The target is a DUF1273 domain-containing protein from a Clostridiales bacterium.

Target sequence: MNLCNITPPEQTCCFTGHRRIQPSQVEELNKRLSSIIDTLYKEGVRHFRCGGALGFDSLAALAVIRSKREHSDIRLILILPCIDQTHGWSRADERIYERIRESADEVVYTATEYSRQNMLLRDRALVDGCGICVAYMNSASGGTGYTVRYAVRSGLRVLNLGKSAIPIFTTA

Starting nanobody, numbered sequentially along the chain: DVQLQASGGGSVQAGGSLRLSCVASQNINNFDSMGWYRQVPGSQRERVALIFWDLPVYAGSVEGRFTISRDNAKNSIYLQMNNLKPEDSAVYYCRADSIRSYWGQGTQVTVSS

Computed backbone of the complex, before any changes:
């Protein structure tokens, strides 16, 4: 029996964030990712889940990979929406994705094909079983907003790296 | 450093109401969320209500009876607790979250039958 699927939520963190990251923000975001992963590790977090998308997902996965060099008990788990997620990506982005996949300790595909429904299933699978969600959210809309709302409703501790001023989810 | 000061606890009979207040030492817009947790002796703290940005979320056991609200001008959140039941008796803690999590001191709520 593989016991890696029975990890306490307080030891498991997921990442979610926008797919577009301004180039001017990448260096600072990498520093913040390294810092928050180190803090969480000191709190007992060992399992880190990433969704495999462009933007924040890739930066987060790469930050976890860097941290594994210093902490051999860190595990990177990829929760991917489908086998063909990189359809239409640039060659450079595909190479980064494949390096991340090769470095992951576990890869889970939540579906075989892309669909809006399968992306929502991936978003829930990313969050379910985690105690912490590290987000890069500067807008309440879109898939990141969906995943963060699901995490909040599910009782996760949400740590948002995208805040420089508080956006409002309000309909007004 | 963040200080959270909770107040408004007390004793009421079942069916009564109480209003909890939590004042933060800094601008509450600096947090992604603020909320209320409660704890009875021998149990873990459980989340009662939370505002994440402007999204309120409630535990199922209090939905429809409790209302969380925020007053940015006073750096405060509130928990209006109506139709109180004996099982609502607990120490209530205010919490704020950003990169770090901060806890206030508890305030006792006691509901007698």
């Amino acid at each position: 029996m593989n016991l890696c699927n029975i990890t306490p939520p307080e030891q498991t963190c997921c990442f979610t964030g926008h797919r577009r990251i301004q180039p001017s923000q990448v260096e600072e975001l990498n520093k913040r990712l390294s810092s928050i992963i180190d803090t969480l590790y000191k709190e007992g977090v060992r399992h880190f889940r990433c969704g495999g998308a462009l933007g924040f997902d890739s930066l987060a996965a790469l930050a976890v990979i860097r941290s594994k060099r210093e902490h051999s008990d860190i595990r990177l788990i990829l929760i991917l929406p489908c086998i063909d997620q990189t359809h239409g990506w640039s060659r450079a982005d595909e190479r980064i994705y494949e390096r991340i996949r090769e470095s992951a300790d576990e890869v889970v595909y939540t579906a075989t094909e892309y669909s809006r429904q399968n992306m929502l299933l991936r978003d829930r699978a990313l969050v379910d079983g985690c105690g912490i969600c590290v987000a890069y959210m500067n807008s309440a809309s879109g898939g990141t907003g969906y995943t963060v709302r699901y995490a909040v409703r599910s009782g996760l501790r949400v740590l948002n790296l995208g805040k420089s001023a508080i956006p409002i989810f309000t309909t007004a | 450093d963040v200080q959270l000061q909770a107040s408004g606890g007390g004793s009421v009979q079942a069916g009564g109401s109480l209003r909890l207040s939590c004042v933060a030492s800094q601008n509450i817009n600096n947090f992604d969320s603020m909320g209320w947790y409660r704890q009875v002796p021998g149990s873990q703290r459980e989340r009662v209500a939370l505002i994440f940005w402007d999204l309120p979320v409630y535990a199922g056991s209090v939905e429809g009876r409790f209302t969380i609200s925020r007053d940015n001008a006073k750096n405060s959140i509130y928990l209006q607790m109506n139709n109180l039941k004996p099982e609502d008796s607990a120490v209530y803690y205010c919490r704020a979250d950003s990169i770090r999590s901060y806890w206030g001191q508890g305030t006792q709520v006691t509901v007698s039958s």

All structures and binding effects here are computed, not measured, and may be mistaken.

The first trial replaces N to H at position 29, N to D at position 30 and V to I at position 57 of the binder, and the modelled interaction gets much weaker. In the starting design, N29 makes a backbone hydrogen bond to target K163, N30 grazes K163 and I166, and V57 rests against target R153. The variant has no reliable placement, and the loss cannot be assigned to one replacement. The starting design remains the reference.

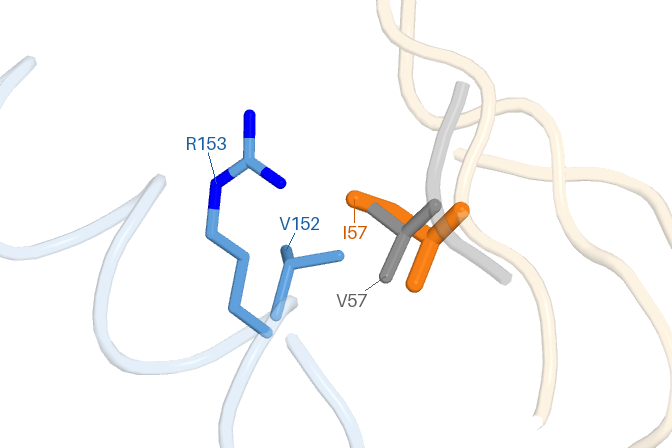
V to I at position 57 near target V152 and R153, with the old side chain gray, the new one orange and target residues blue. Dashes in these pictures mark polar contacts in a single prediction; the text follows the consensus of the predictions, so the two can differ.

Trial 2, W to Y at position 53 in CDR2, is expected to help. Binder W53 lies against target M137 and A140, whereas Y53 hydrogen-bonds to N160 and meets I166 and P167. Binder D54 gains a hydrogen bond to target T170 and binder L55 reaches V152 and F169, although framework R47 loses its bond to the target's V152 backbone. The smaller, hydroxyl-bearing ring probably lets CDR2 settle against the target's C-terminal loop. This variant becomes the reference.

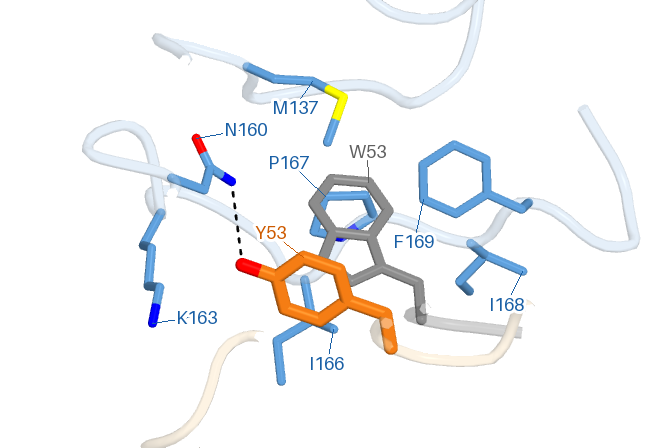
W to Y at position 53, with target M137, N160, I166 and P167.

In trial 3, with N to F at position 29, F to Y at position 52 and P to T at position 56, the modelled interaction gets stronger. Binder residue 29 moves from target I166 to F169. Y52 keeps the old ring's contacts with target V148, V152 and V158 but not M137 or F169, and neither residue at 56 engages the target steadily. Binder R47 regains its hydrogen bond, and binder D97 meets target R157. Added nonpolar surface at 29 may contribute, but no replacement is isolated. All three carry forward.

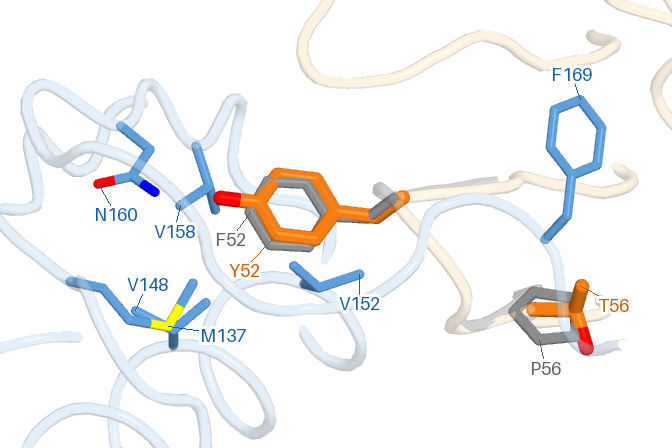
F to Y at position 52 and P to T at position 56, with target V148, V152, V158 and F169.

Trial 4 combines D to R at position 32 with V to A at position 57 and is expected to hurt badly. In the reference, binder D32 touches target L159 and hydrogen-bonds to the N160 backbone, while V57 contacts target R153. Arginine cannot accept that bond and alanine offers less surface, so either might explain why the variant cannot be placed with confidence. Both are dropped.

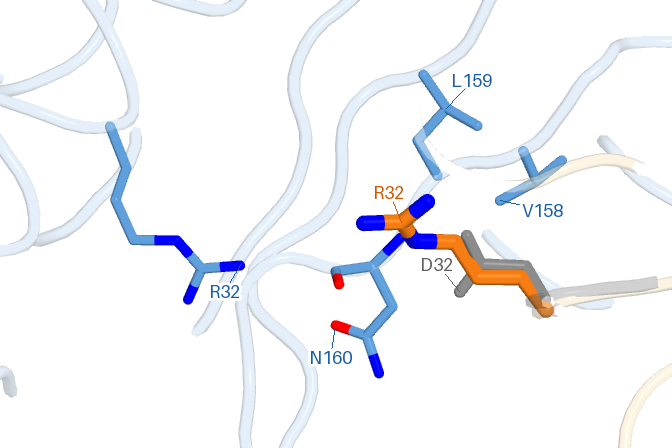
D to R at position 32, laid onto the reference pose, with target V158, L159 and N160.

With Y to W at position 53 and S to E at position 98, trial 5 makes the modelled interaction far weaker. Binder Y53 contacts target N160 in the reference, and S98 only brushes R157 and L159. The variant's placement is uncertain, and it is discarded. The result agrees with the earlier preference for tyrosine, though E98 may share responsibility.

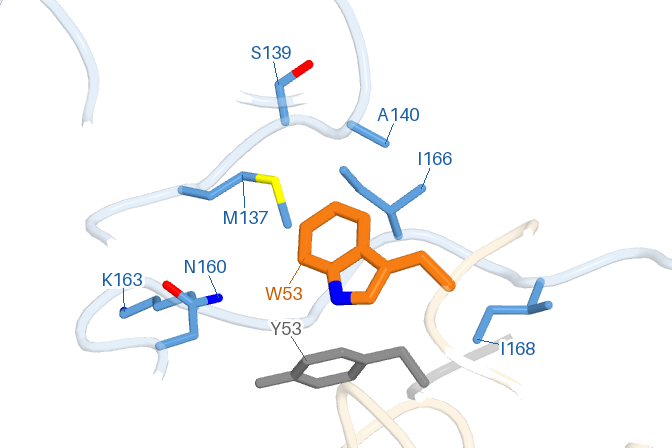
Y to W at position 53, with target M137, A140, N160 and I166.

Trial 6 makes F to N at position 29, L to M at position 55 and R to D at position 100, which together are expected to hurt. Binder residue 29 loses its contact with target F169. M55 keeps leucine's contacts with target R149 and V152 and adds R153 and F169. D100 brings a negative charge close to target E43, which R100 lightly touches. The lost ring and the repulsion plausibly outweigh any benefit from methionine, and the reference stands.

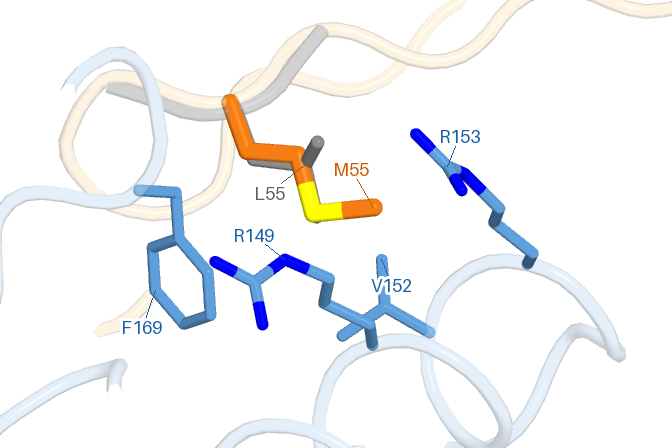
L to M at position 55, with target R149, V152, R153 and F169.

Y to Q at position 52, in trial 7, is expected to hurt considerably. Binder Y52 covers target V148, V152 and V158, while Q52 retains V152 and hydrogen-bonds to the V158 backbone. Binder Y53 gains contact with M137 and V148, and D54 forms a salt bridge with target R149, but binder R47, V57 and D97 lose their partners. New polar bonds apparently cannot compensate for removing a ring from this hydrophobic patch, so Y52 stays.

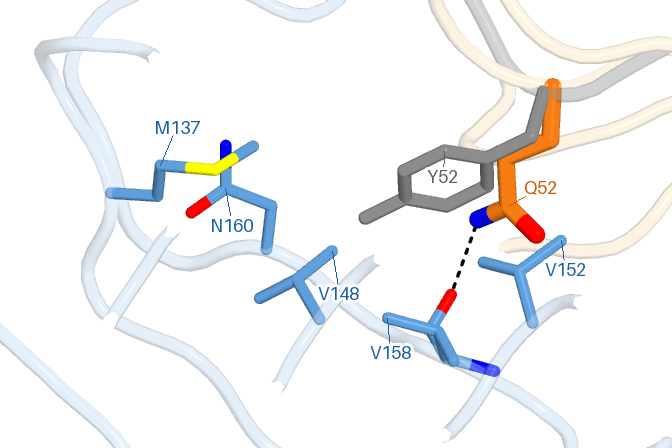
Y to Q at position 52, with target V148, V152 and V158.

The modelled interaction also gets much weaker in trial 8, with D to M at position 32 and Y to T at position 53. Both original binder residues engage target N160, and D32 also touches L159. Methionine is a poor hydrogen-bond acceptor and threonine lacks the ring's reach, either of which could explain why no dependable arrangement emerges. Neither is kept.

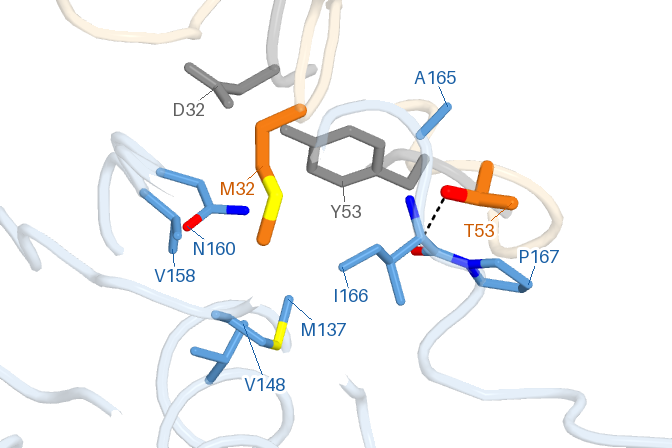
Y to T at position 53 and D to M at position 32, with target M137, N160, I166 and P167.

Trial 9 brings D to S at position 32, L to W at position 50 and R to W at position 95, and is expected to hurt greatly. Binder S32 bonds to the target's V158 backbone, giving up L159 and N160, and Y53 also loses N160. W50 meets target G155, whereas L50 skims V152. W95 has no lasting contact but removes a positive charge near target R157, which now forms a salt bridge with binder D97. Losing the hold on N160 may be the cost, though the tryptophans could also matter. The reference is unchanged.

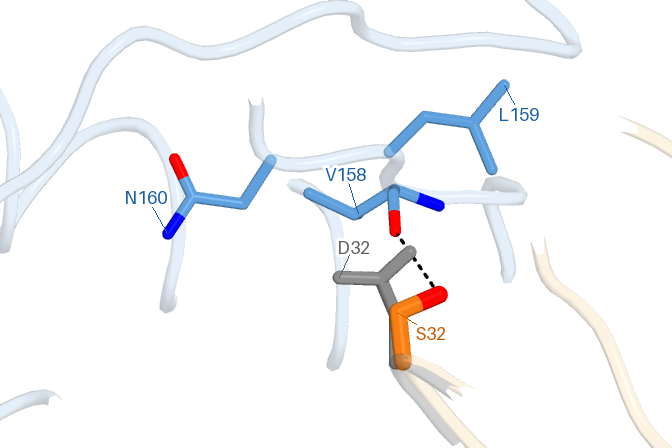
D to S at position 32, with target V158, L159 and N160.

In trial 10, R to L at position 95 alone makes the modelled interaction weaker. Binder L95 has no steady partner, the like-charge pairing with target R157 disappears, binder D97 forms a salt bridge with R157, and binder V57 gains target V152. These seemingly favorable changes do not explain the result. R95 is retained.

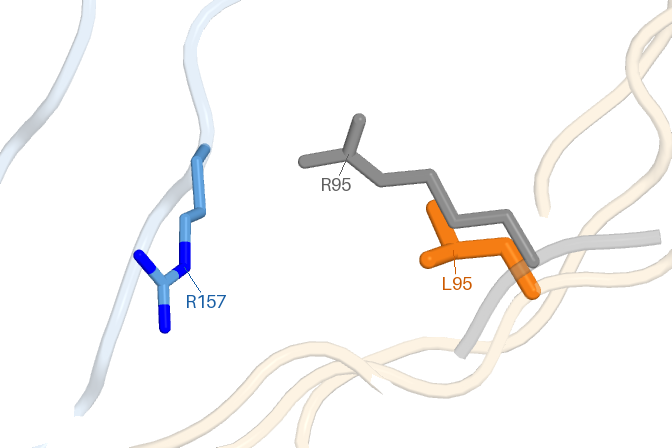
R to L at position 95, with target R157.

Trial 11 pairs D to I at position 97 with S to F at position 98 in CDR3, and is expected to help. Binder I97 lies against target R157, as D97 does. F98 has no persistent contact, where S98 grazes R157 and L159, and binder Y53 loses some packing against target N160. Isoleucine may suit the hydrocarbon part of the arginine side chain, but the contacts give no clear explanation and cannot divide the credit. Both replacements enter the reference.

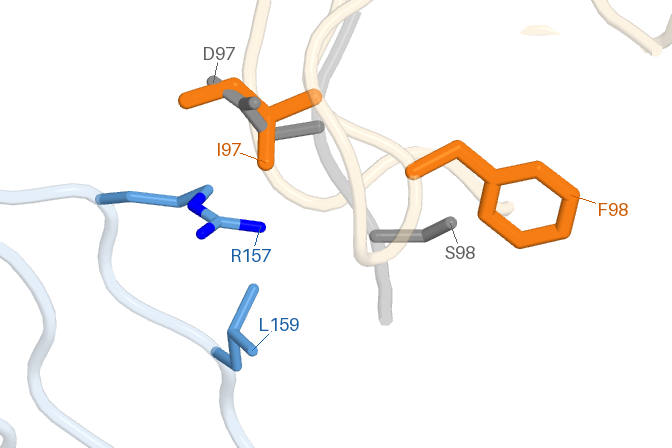
D to I at position 97 and S to F at position 98, with target R157 and L159.

Trial 12, D to K at position 32, leaves the modelled interaction far weaker. Binder D32 sits against target L159, while the lysine variant has no trustworthy placement. Together with the arginine, methionine and serine variants, this suggests that the site favors a short acidic side chain, although only lysine is tested alone. D32 stays.

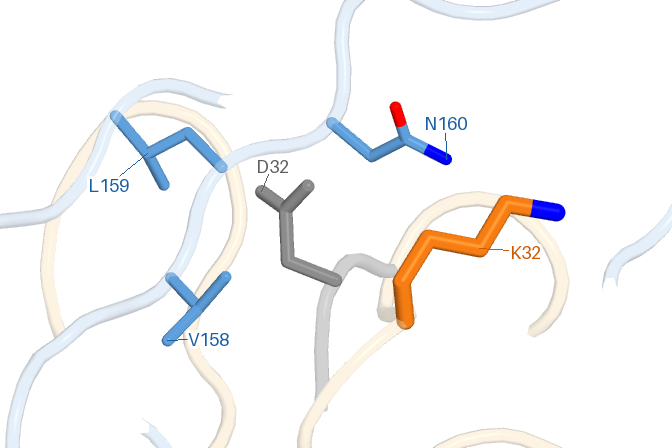
D to K at position 32, laid onto the reference pose, with target V158, L159 and N160.

F to Y at position 29, Y to R at position 53 and I to L at position 99 make up trial 13, which is expected to hurt severely. In the reference, binder F29 contacts target I166, Y53 bonds to N160 and lies against I166, P167 and F169, and I99 makes a backbone hydrogen bond to R157. The variant cannot be positioned reliably and is set aside. Putting a charge in place of the ring at 53 is a plausible cause, but is not isolated.

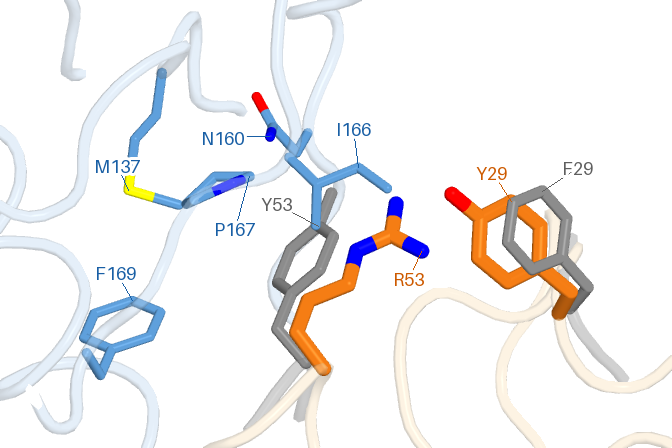
Y to R at position 53 and F to Y at position 29, laid onto the reference pose, with target N160, I166, P167 and F169.

In trial 14, D to E at position 54 and I to L at position 97 make the modelled interaction much weaker. Binder D54 nestles against target I168, F169 and T170, hydrogen-bonding to the F169 and T170 backbone and to the T170 side chain. E54 merely brushes F169, while L97 keeps target R157 and adds L159. The loss probably arises at 54, where an extra methylene would displace the carboxylate. The reference stands.

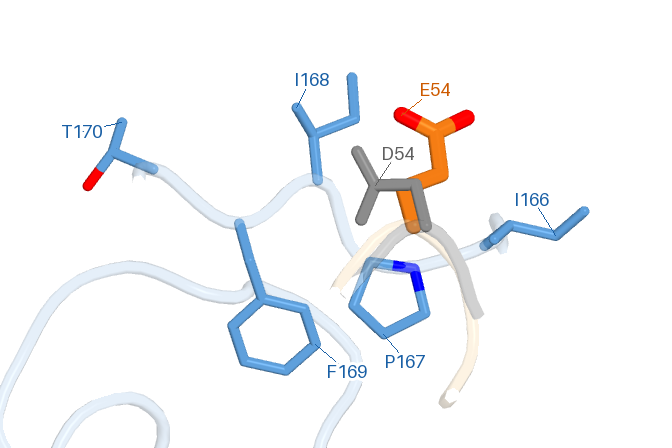
D to E at position 54, with target I168, F169 and T170.

Trial 15, Y to E at position 52, is expected to hurt a great deal. Binder Y52 sits among target V148, V152, V158 and F169, and the glutamate variant finds no convincing placement. As with glutamine, the ring is lost, and burying a charge here is likely to add a further cost. Y52 is kept.

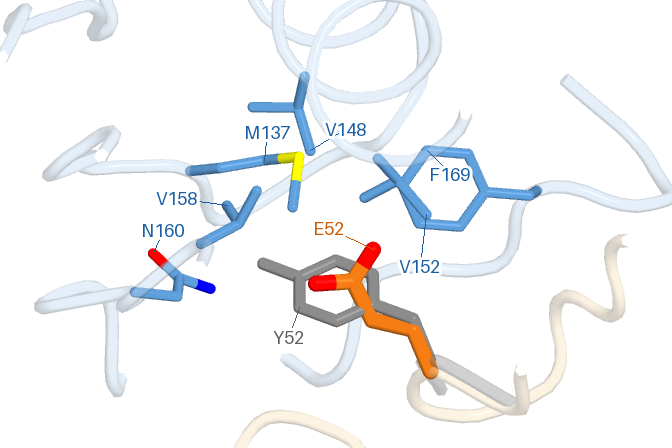
Y to E at position 52, laid onto the reference pose, with target V148, V152, V158 and F169.

With L to F at position 55 in trial 16, the modelled interaction gets far weaker. Binder L55 fits against target R149, V152 and F169, while the variant's placement is unreliable. Flexible methionine reaches these residues in trial 6, so a rigid ring may be too bulky. Leucine stays.

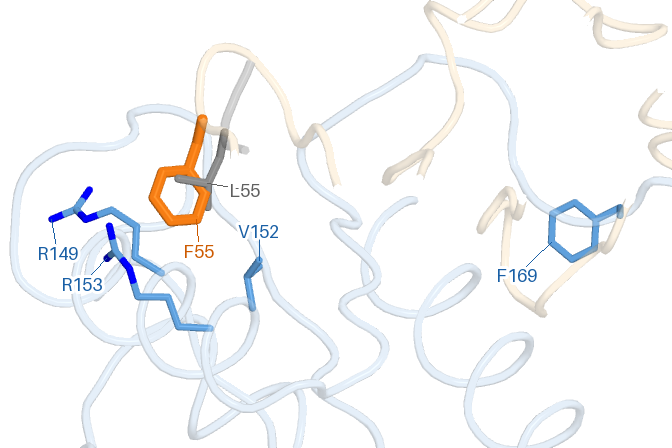
L to F at position 55, with target R149, V152, R153 and F169.

The best design overall comes from trial 11, carrying F29, Y52, Y53, T56, I97 and F98. Its interface is predicted with confidence, and its modelled interaction is much stronger than that of the starting design.

Final sequence: DVQLQASGGGSVQAGGSLRLSCVASQNIFNFDSMGWYRQVPGSQRERVALIYYDLTVYAGSVEGRFTISRDNAKNSIYLQMNNLKPEDSAVYYCRAIFIRSYWGQGTQVTVSS

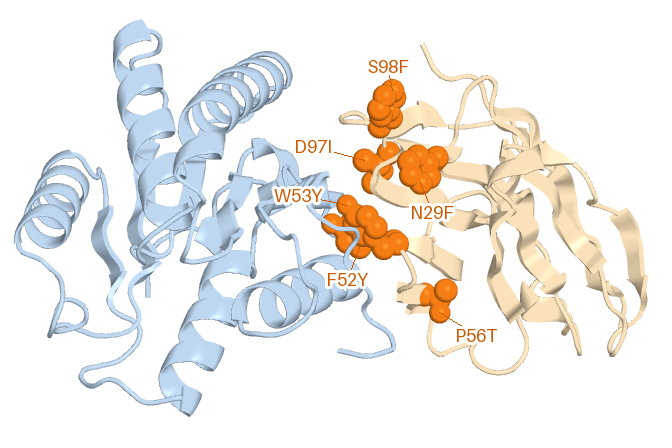
The whole final complex, with the target pale blue, the binder pale orange and side chains that differ from the start as orange spheres.

The predictions favor an interface centered on CDR2: an aromatic ring at binder position 52 over target V148, V152, V158 and F169; tyrosine at 53 between N160 and the I166–F169 stretch; short aspartate at 54 bonding to F169 and T170; and leucine at 55 against R149, V152 and F169. They also favor keeping binder D32 beside target L159, and R95 despite its nearness to target R157. With less direct support, binder F29 meets target I166, R47 bonds to the V152 and R153 backbone, V57 rests on R153, I97 and the I99 backbone engage R157, and R100 forms a salt bridge with E43. The predictions disfavor swapping the ring at 52 for a polar or charged side chain, lysine at 32 and phenylalanine at 55, and probably also a longer acid at 54 or a negative charge facing target E43.